# Designing a minibinder for archaeal ribosomal protein eL18

Our target is the archaeal large ribosomal subunit protein eL18.

Target sequence: MVKRTGPTNVHLRKLIRFLERASNENEARIWRYVAELLSKPTRQKIEVNLGKIDRYTKEGDIIVVPGKVLGVGKLTKRVTIAAWKFSENASLKARRSGANVITIEELVKSNPTGSNIKIII

Starting binder: QPVKKSDGKYFSDDQQDAMFDAAMALGLDKEIQNEFYRKVDFEATADENFDAFMAIVEAKRAAQ

The two are predicted to dock like this:
């Protein structure tokens, strides 16, 4: 029986393996790229503020952040945001703006080929 | 492979902004990202992958 080293490590590793499998099964290298970005050392983790998401999206866009979404800035577009983590402030502000806040696993299951998805880093 | 765990594998903020700005200016950001992800080299440096992305941008610009 494999011992858990911690919930975050286990869940992140499972997500990474899920993405690698999804990439192969659907011939969708976007998921392999997302998995690679999630595999970054901690000091190079991706963190994206809502303001950057707003700048690089249009109404109705579906985006993935392979890291953590932070709450600085204003989100004026109703977009779907999938991420590994959201700060509490980011999650609240995004939902108040009418955004759909989901997990990366949920995004892959709903759109396995990754068509029409932007990566914001 | 000397850059396997190098900081040079990940785009700088300036590179990210340049890539996103250029793709959006053409109105082809989703198409350009899709082509890039199909060809991205996970063993390449950030500079090499940046050049690959911008080459796609230039090819799309030339085709317009």
């Amino acid at each position: 029986m494999v011992k858990r080293t911690g919930p975050t490590n286990v869940h992140l590793r499972k997500l990474i393996r899920f993405l690698e499998r999804a990439s192969n099964e659907n011939e969708a290298r976007i998921w392999r790229y997302v998995a690679e970005l999630l595999s970054k050392p901690t000091r190079q983790k991706i963190e994206v503020n809502l303001g950057k998401i707003d700048r690089y999206t249009k109404e109705g866009d579906i985006i993935v952040v392979p890291g953590k979404v932070l709450g600085v800035g204003k989100l004026t577009k109703r977009v779907t945001i999938a991420a590994w983590k959201f700060s509490e402030n980011a999650s609240l502000k995004a939902r108040r703006s009418g955004a759909n806040v989901i997990t990366i696993e949920e995004l892959v299951k709903s759109n396995p080929t990754g068509s029409n998805i932007k990566i914001i880093i | 492979q000397p850059v396997k765990k190098s900081d040079g594998k990940y785009f700088s903020d300036d590179q990210q902004d340049a890539m996103f700005d250029a793709a959006m200016a053409l109105g082809l950001d989703k198409e350009i990202q899709n082509e890039f992800y199909r060809k991205v080299d996970f063993e390449a440096t950030a500079d090499e992958n940046f050049d690959a992305f911008m080459a796609i941008v230039e090819a799309k610009r030339a085709a317009q």

Nothing here is measured experimentally; all structures and binding effects are computational predictions.

## 1. Y10R

We begin with Y10R, in a binder loop where Tyr10 rests against the target's Lys40 and Gln44. Predicted binding improves greatly, making this the best design so far. Arg10 hydrogen-bonds to the target backbone at Lys45 and lies against Ile46 and Ile121, probably helped by its long stem and polar tip.

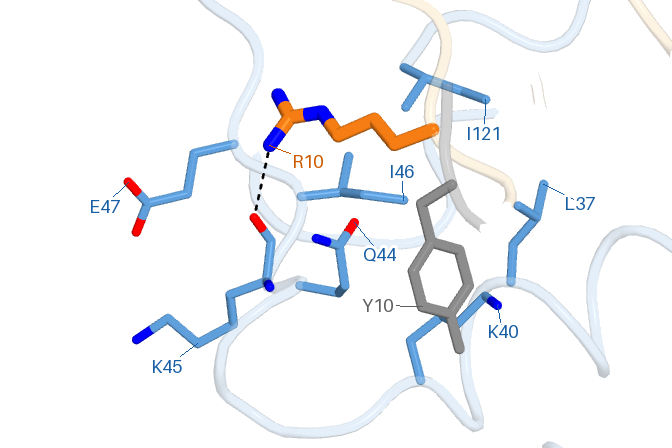
Y10R near the target's Lys45, Ile46 and Ile121, with the old side chain gray, the new one orange and target residues blue. Throughout, dashed lines are the polar contacts of just the one model drawn; some don't hold up in repeat predictions, and the text doesn't count them.

## 2. F20I

In the binder's first helix, F20I replaces a ring that contacts the target's Tyr56 and Lys118. From what the model says, this likely diminishes binding sharply, so Phe20 stays. No reliable bound arrangement emerges; perhaps isoleucine cannot cover the same surface.

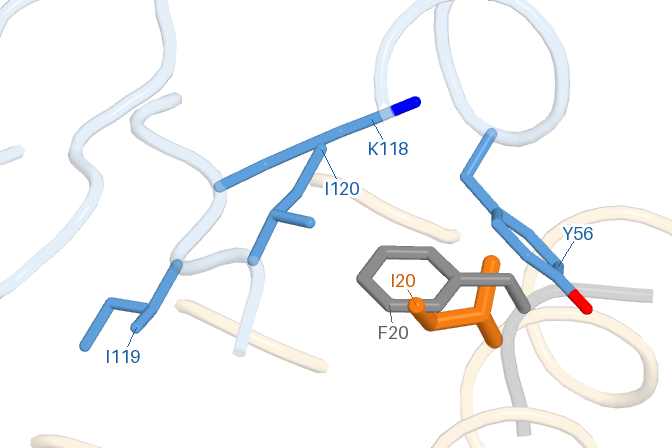
F20I beside the target's Tyr56, Lys118 and Ile120.

## 3. R10L

R10L exchanges the arginine that reaches the target's Lys45, Ile46 and Ile121. All told, the mutant is predicted to bind far more weakly, and we keep Arg10. Leu10 ends up against the target's Tyr33 instead. Leucine's side chain cannot hydrogen-bond, which may leave the loop unanchored.

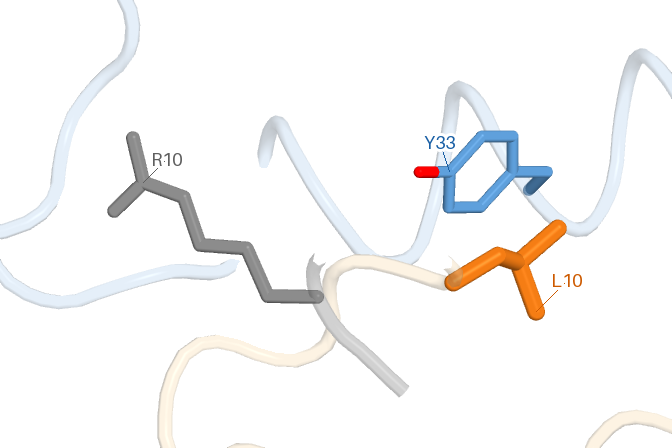
R10L and the target's Tyr33, with the old binder laid onto the new pose.

## 4. D29W

Now D29W, in the second helix, where Asp29 forms salt bridges with the target's Lys58 and Lys118, close to the like-charged Asp61. With this mutation, the modelled binder holds the target much less firmly, so Asp29 remains. The mutant finds no convincing placement, plausibly because a bulky, neutral ring cannot pair with the lysines.

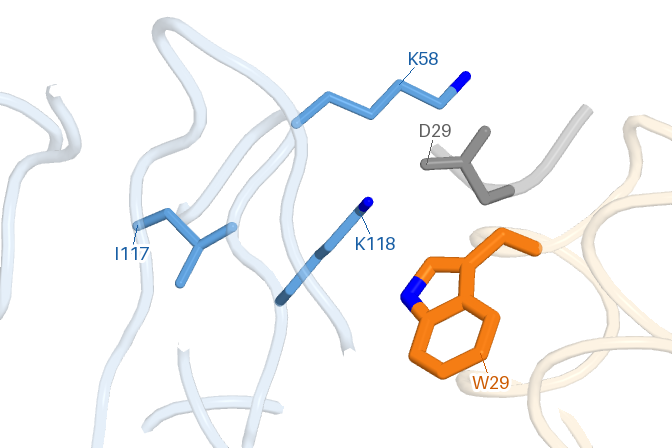
D29W near the target's Lys58 and Lys118.

## 5. V3I and Y37F

V3I and Y37F come together. The binder's Val3 makes no lasting contact, while its Tyr37 nestles against the target's Ile30, Tyr33 and Ile119 and hydrogen-bonds to the Ile119 backbone. Predicted engagement wanes dramatically, and neither mutation is kept. Ile3 remains uninvolved; Phe37 retains the packing and gains a backbone bond to the target's Arg29, but loses the bond to Ile119. I suspect the missing hydroxyl, though we cannot separate the mutations.

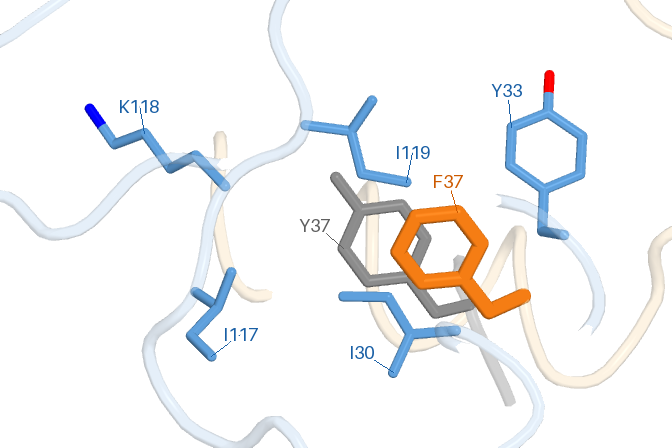
Y37F among the target's Ile30, Tyr33 and Ile119.

## 6. F42Q

F42Q alters a loop residue lying across the target's Arg29, Arg32 and Tyr33. This mutant seems, in the prediction, to bind far less strongly than the best design so far, so Phe42 stays. Gln42 contacts only Arg32, suggesting that this patch favors a broad aromatic face.

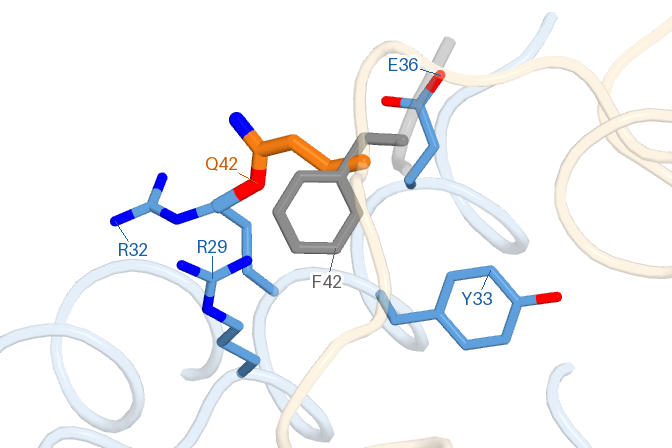
F42Q beside the target's Arg29, Arg32 and Tyr33.

## 7. M24F

Back in the first helix, M24F replaces a methionine touching the target's Tyr56 and Lys58. Predicted binding deteriorates badly, and we retain Met24. Phe24 keeps those neighbors and adds Thr57, yet the binder's Arg10 loses its hold on Lys45, Ile46 and Ile121. The rigid ring may shift the whole binder.

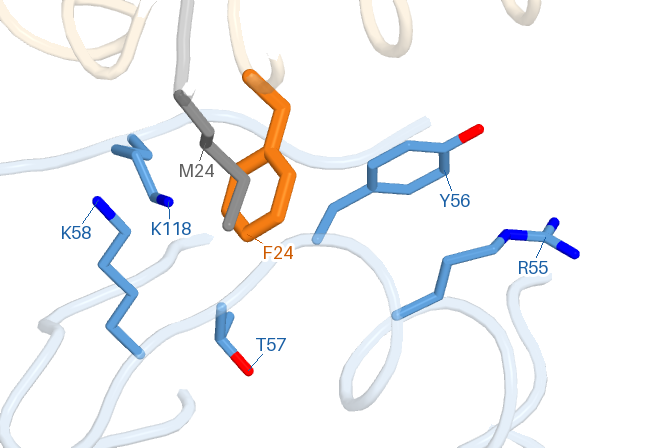
M24F near the target's Tyr56, Thr57 and Lys58.

## 8. F20V

F20V revisits the ring against the target's Tyr56 and Lys118. The model says this likely weakens binding severely, so Phe20 stays again. Val20 reaches only Tyr56. Like isoleucine, valine is smaller, branched near the backbone and less comfortable in helices, so hydrophobicity alone seems insufficient.

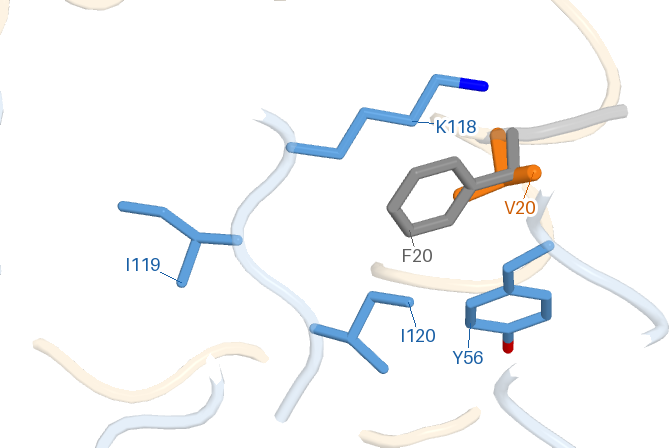
F20V beside the target's Tyr56 and Lys118.

## 9. F36K

In the second helix, F36K changes a residue that only grazes the target's Tyr33. Overall, the mutant is expected to bind much more weakly, and we set it aside. No dependable complex is predicted. The contacts don't explain this, although Phe36 might support the binder's own core.

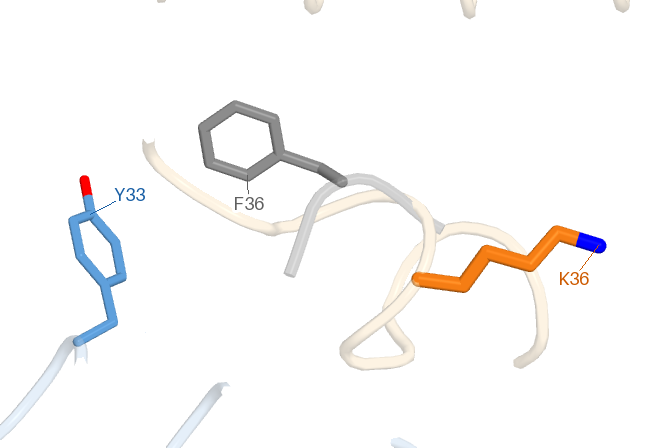
F36K and the target's Tyr33, with the mutant laid onto the earlier design's pose.

## 10. K9Q

Next is K9Q, in the loop where Lys9 forms a salt bridge with the target's Glu36 and leans on Lys40. With glutamine, the binder is predicted to hold the target more firmly, and this becomes the best design so far. Gln9 hydrogen-bonds to Lys40, while the binder's Arg10 gains a bond to the backbone of the target's Gln44. Removing a positive charge beside Lys40 may outweigh losing the salt bridge.

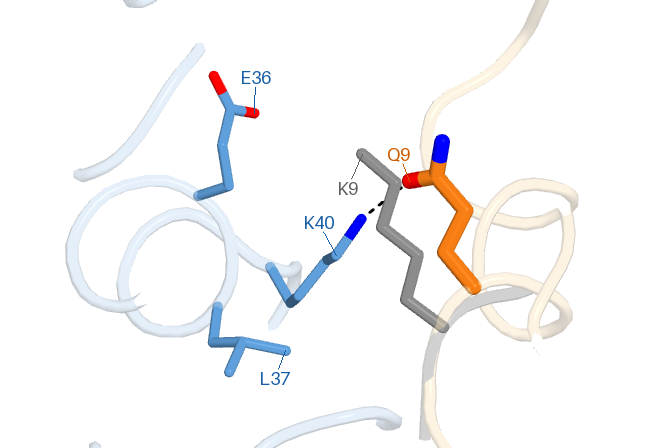
K9Q near the target's Glu36 and Lys40.

## 11. R10Y and Q33N

Here we have R10Y with Q33N. The binder's Arg10 bonds to the target backbone at Gln44 and Lys45 and contacts Ile46 and Ile121; its Gln33, in the second helix, merely brushes Ile117 and Lys118. Computed engagement intensifies, and both mutations carry forward.

Asn33 remains peripheral. Tyr10 hydrogen-bonds to the target backbone at Leu37 and Arg43, and settles among those residues, Lys40, Thr42, Ile46 and Ile121. Notice that this is our original tyrosine, seated differently. Its value may depend on Gln9 or Asn33, and neither new mutation can take sole credit.

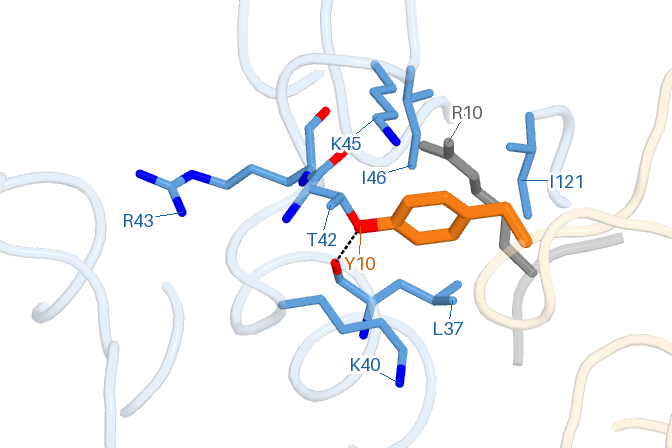
R10Y among the target's Leu37, Lys40, Thr42, Arg43, Ile46 and Ile121.

## 12. D17E

D17E lengthens a first-helix aspartate that pairs with the target's Arg55 and both touches and hydrogen-bonds to Tyr56. The mutant appears to bind about as strongly as the best design so far in the model, so we keep Asp17. Glu17 preserves the salt bridge but loses Tyr56, suggesting that charge matters most here.

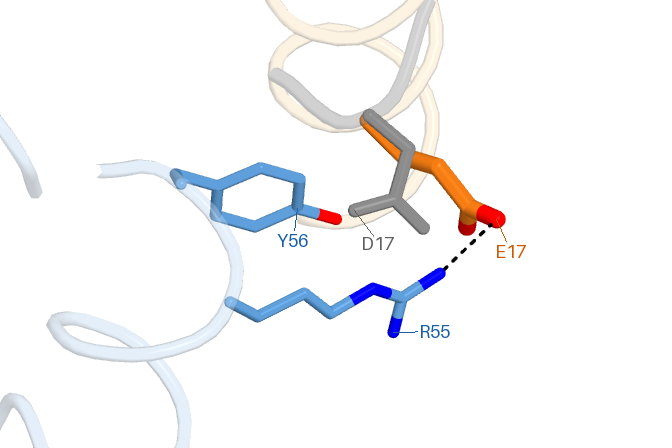
D17E beside the target's Arg55 and Tyr56.

## 13. Q16R

Next door, Q16R replaces a glutamine that sits against the target's Tyr56 and Ile121 and bonds to the Ile121 backbone. Predicted binding falls steeply, and Gln16 stays. No credible docking results; arginine may be too long, or repelled by the target's nearby Lys52.

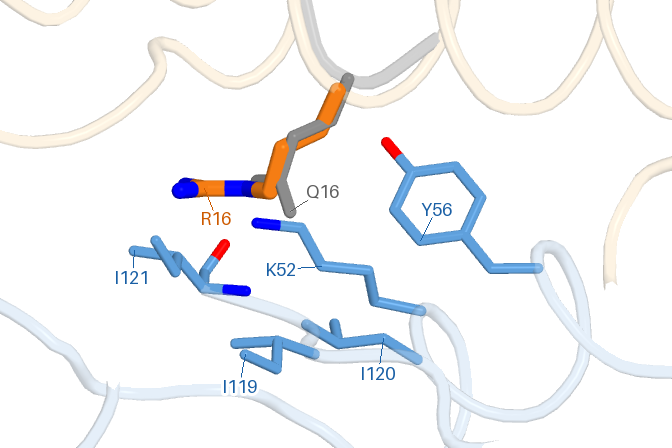
Q16R near the target's Lys52, Tyr56 and Ile121, with the mutant laid onto the earlier design's pose.

## 14. K30H

In the second helix, K30H swaps a lysine resting on the target's Asn116. The model suggests essentially no effect on binding, so Lys30 remains. His30 keeps that contact and adds a hydrogen bond to the target's Asp61, which perhaps gains little over bonding to water.

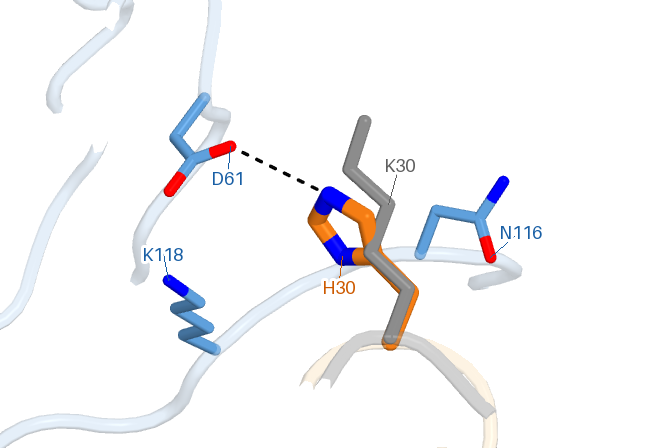
K30H near the target's Asp61 and Asn116.

## 15. K39I

K39I changes a second-helix lysine that scarcely meets the target's Arg29. On balance, the mutant is predicted to bind more weakly, and we keep Lys39. Ile39 is equally marginal, while the binder's Tyr10 loses its bond to the target's Leu37. Local contacts offer no explanation, so the effect may be indirect.

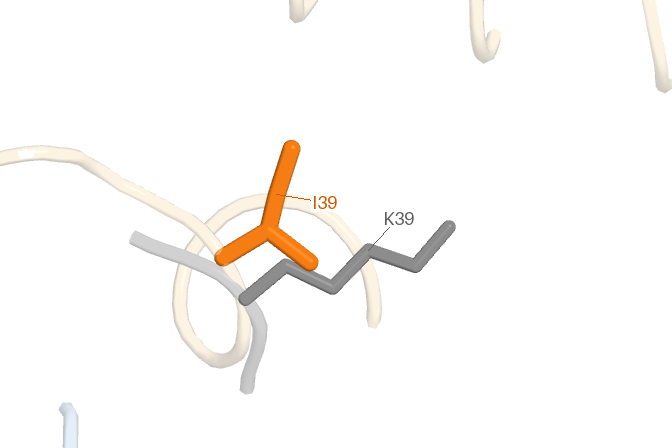
K39I, with no target residue close enough to be drawn.

## 16. N34R

In the same helix, N34R replaces an asparagine that hydrogen-bonds to both the backbone and side chain of the target's Asn116. With arginine, the modelled grip is far looser, so Asn34 stays. Arg34 retains only the side-chain bond; a short amide probably fits the backbone better.

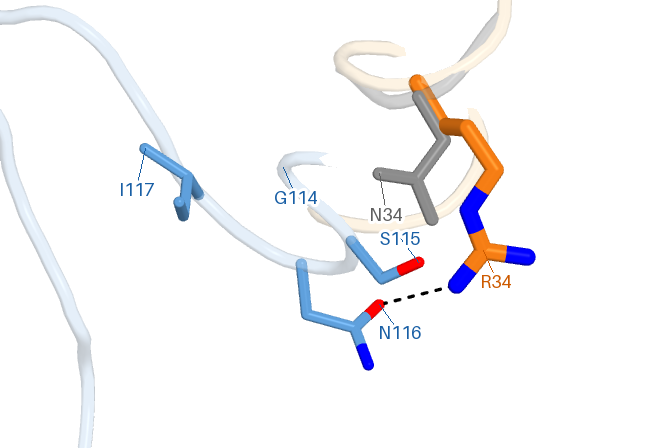
N34R beside the target's Ser115 and Asn116.

## What the target wants

The best design overall is mutant 11, predicted to bind far better than the start. With Tyr10 restored, it differs only by K9Q and Q33N.

Final binder: QPVKKSDGQYFSDDQQDAMFDAAMALGLDKEINNEFYRKVDFEATADENFDAFMAIVEAKRAAQ

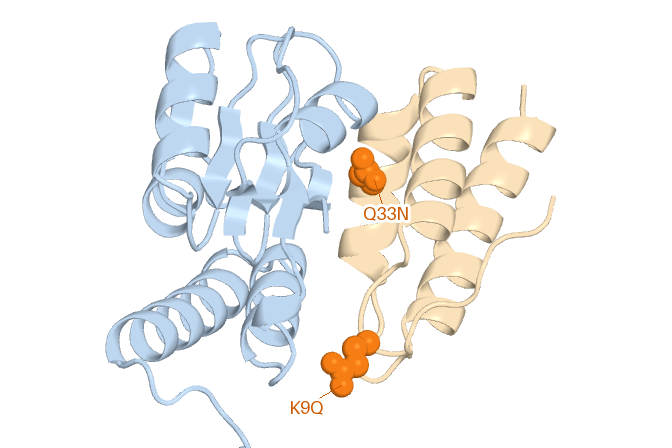
The final complex, with the target pale blue, the binder pale orange and side chains that differ from the start as orange spheres.

So what do the predictions favor? First, aromatic rings on the binder: Phe20 against the target's Tyr56, Lys118 and Ile120, Tyr37 against Ile30, Tyr33 and Ile119, and Phe42 across Arg29, Arg32 and Tyr33. Position 24 prefers flexible methionine to a ring.

Second, side chains that hydrogen-bond to the target's backbone: the binder's Gln16, Asn34 and probably Tyr37. Position 10 favors a long residue that both packs and bonds, either arginine or, in the company of neutral Gln9 and Asn33, tyrosine.

Third, acids facing the target's positive charges: Asp29 by Lys58 and Lys118, and either acid at position 17 by Arg55. Asp7 and Asp13 also form salt bridges, though neither is tested here.

Binder position 30 tolerates lysine or histidine. The predictions argue against leucine at 10, smaller branched residues at 20, tryptophan at 29, glutamine at 42 and arginine at 16 or 34. They also favor keeping the binder's Phe36 and Lys39, even though both make little contact with the target.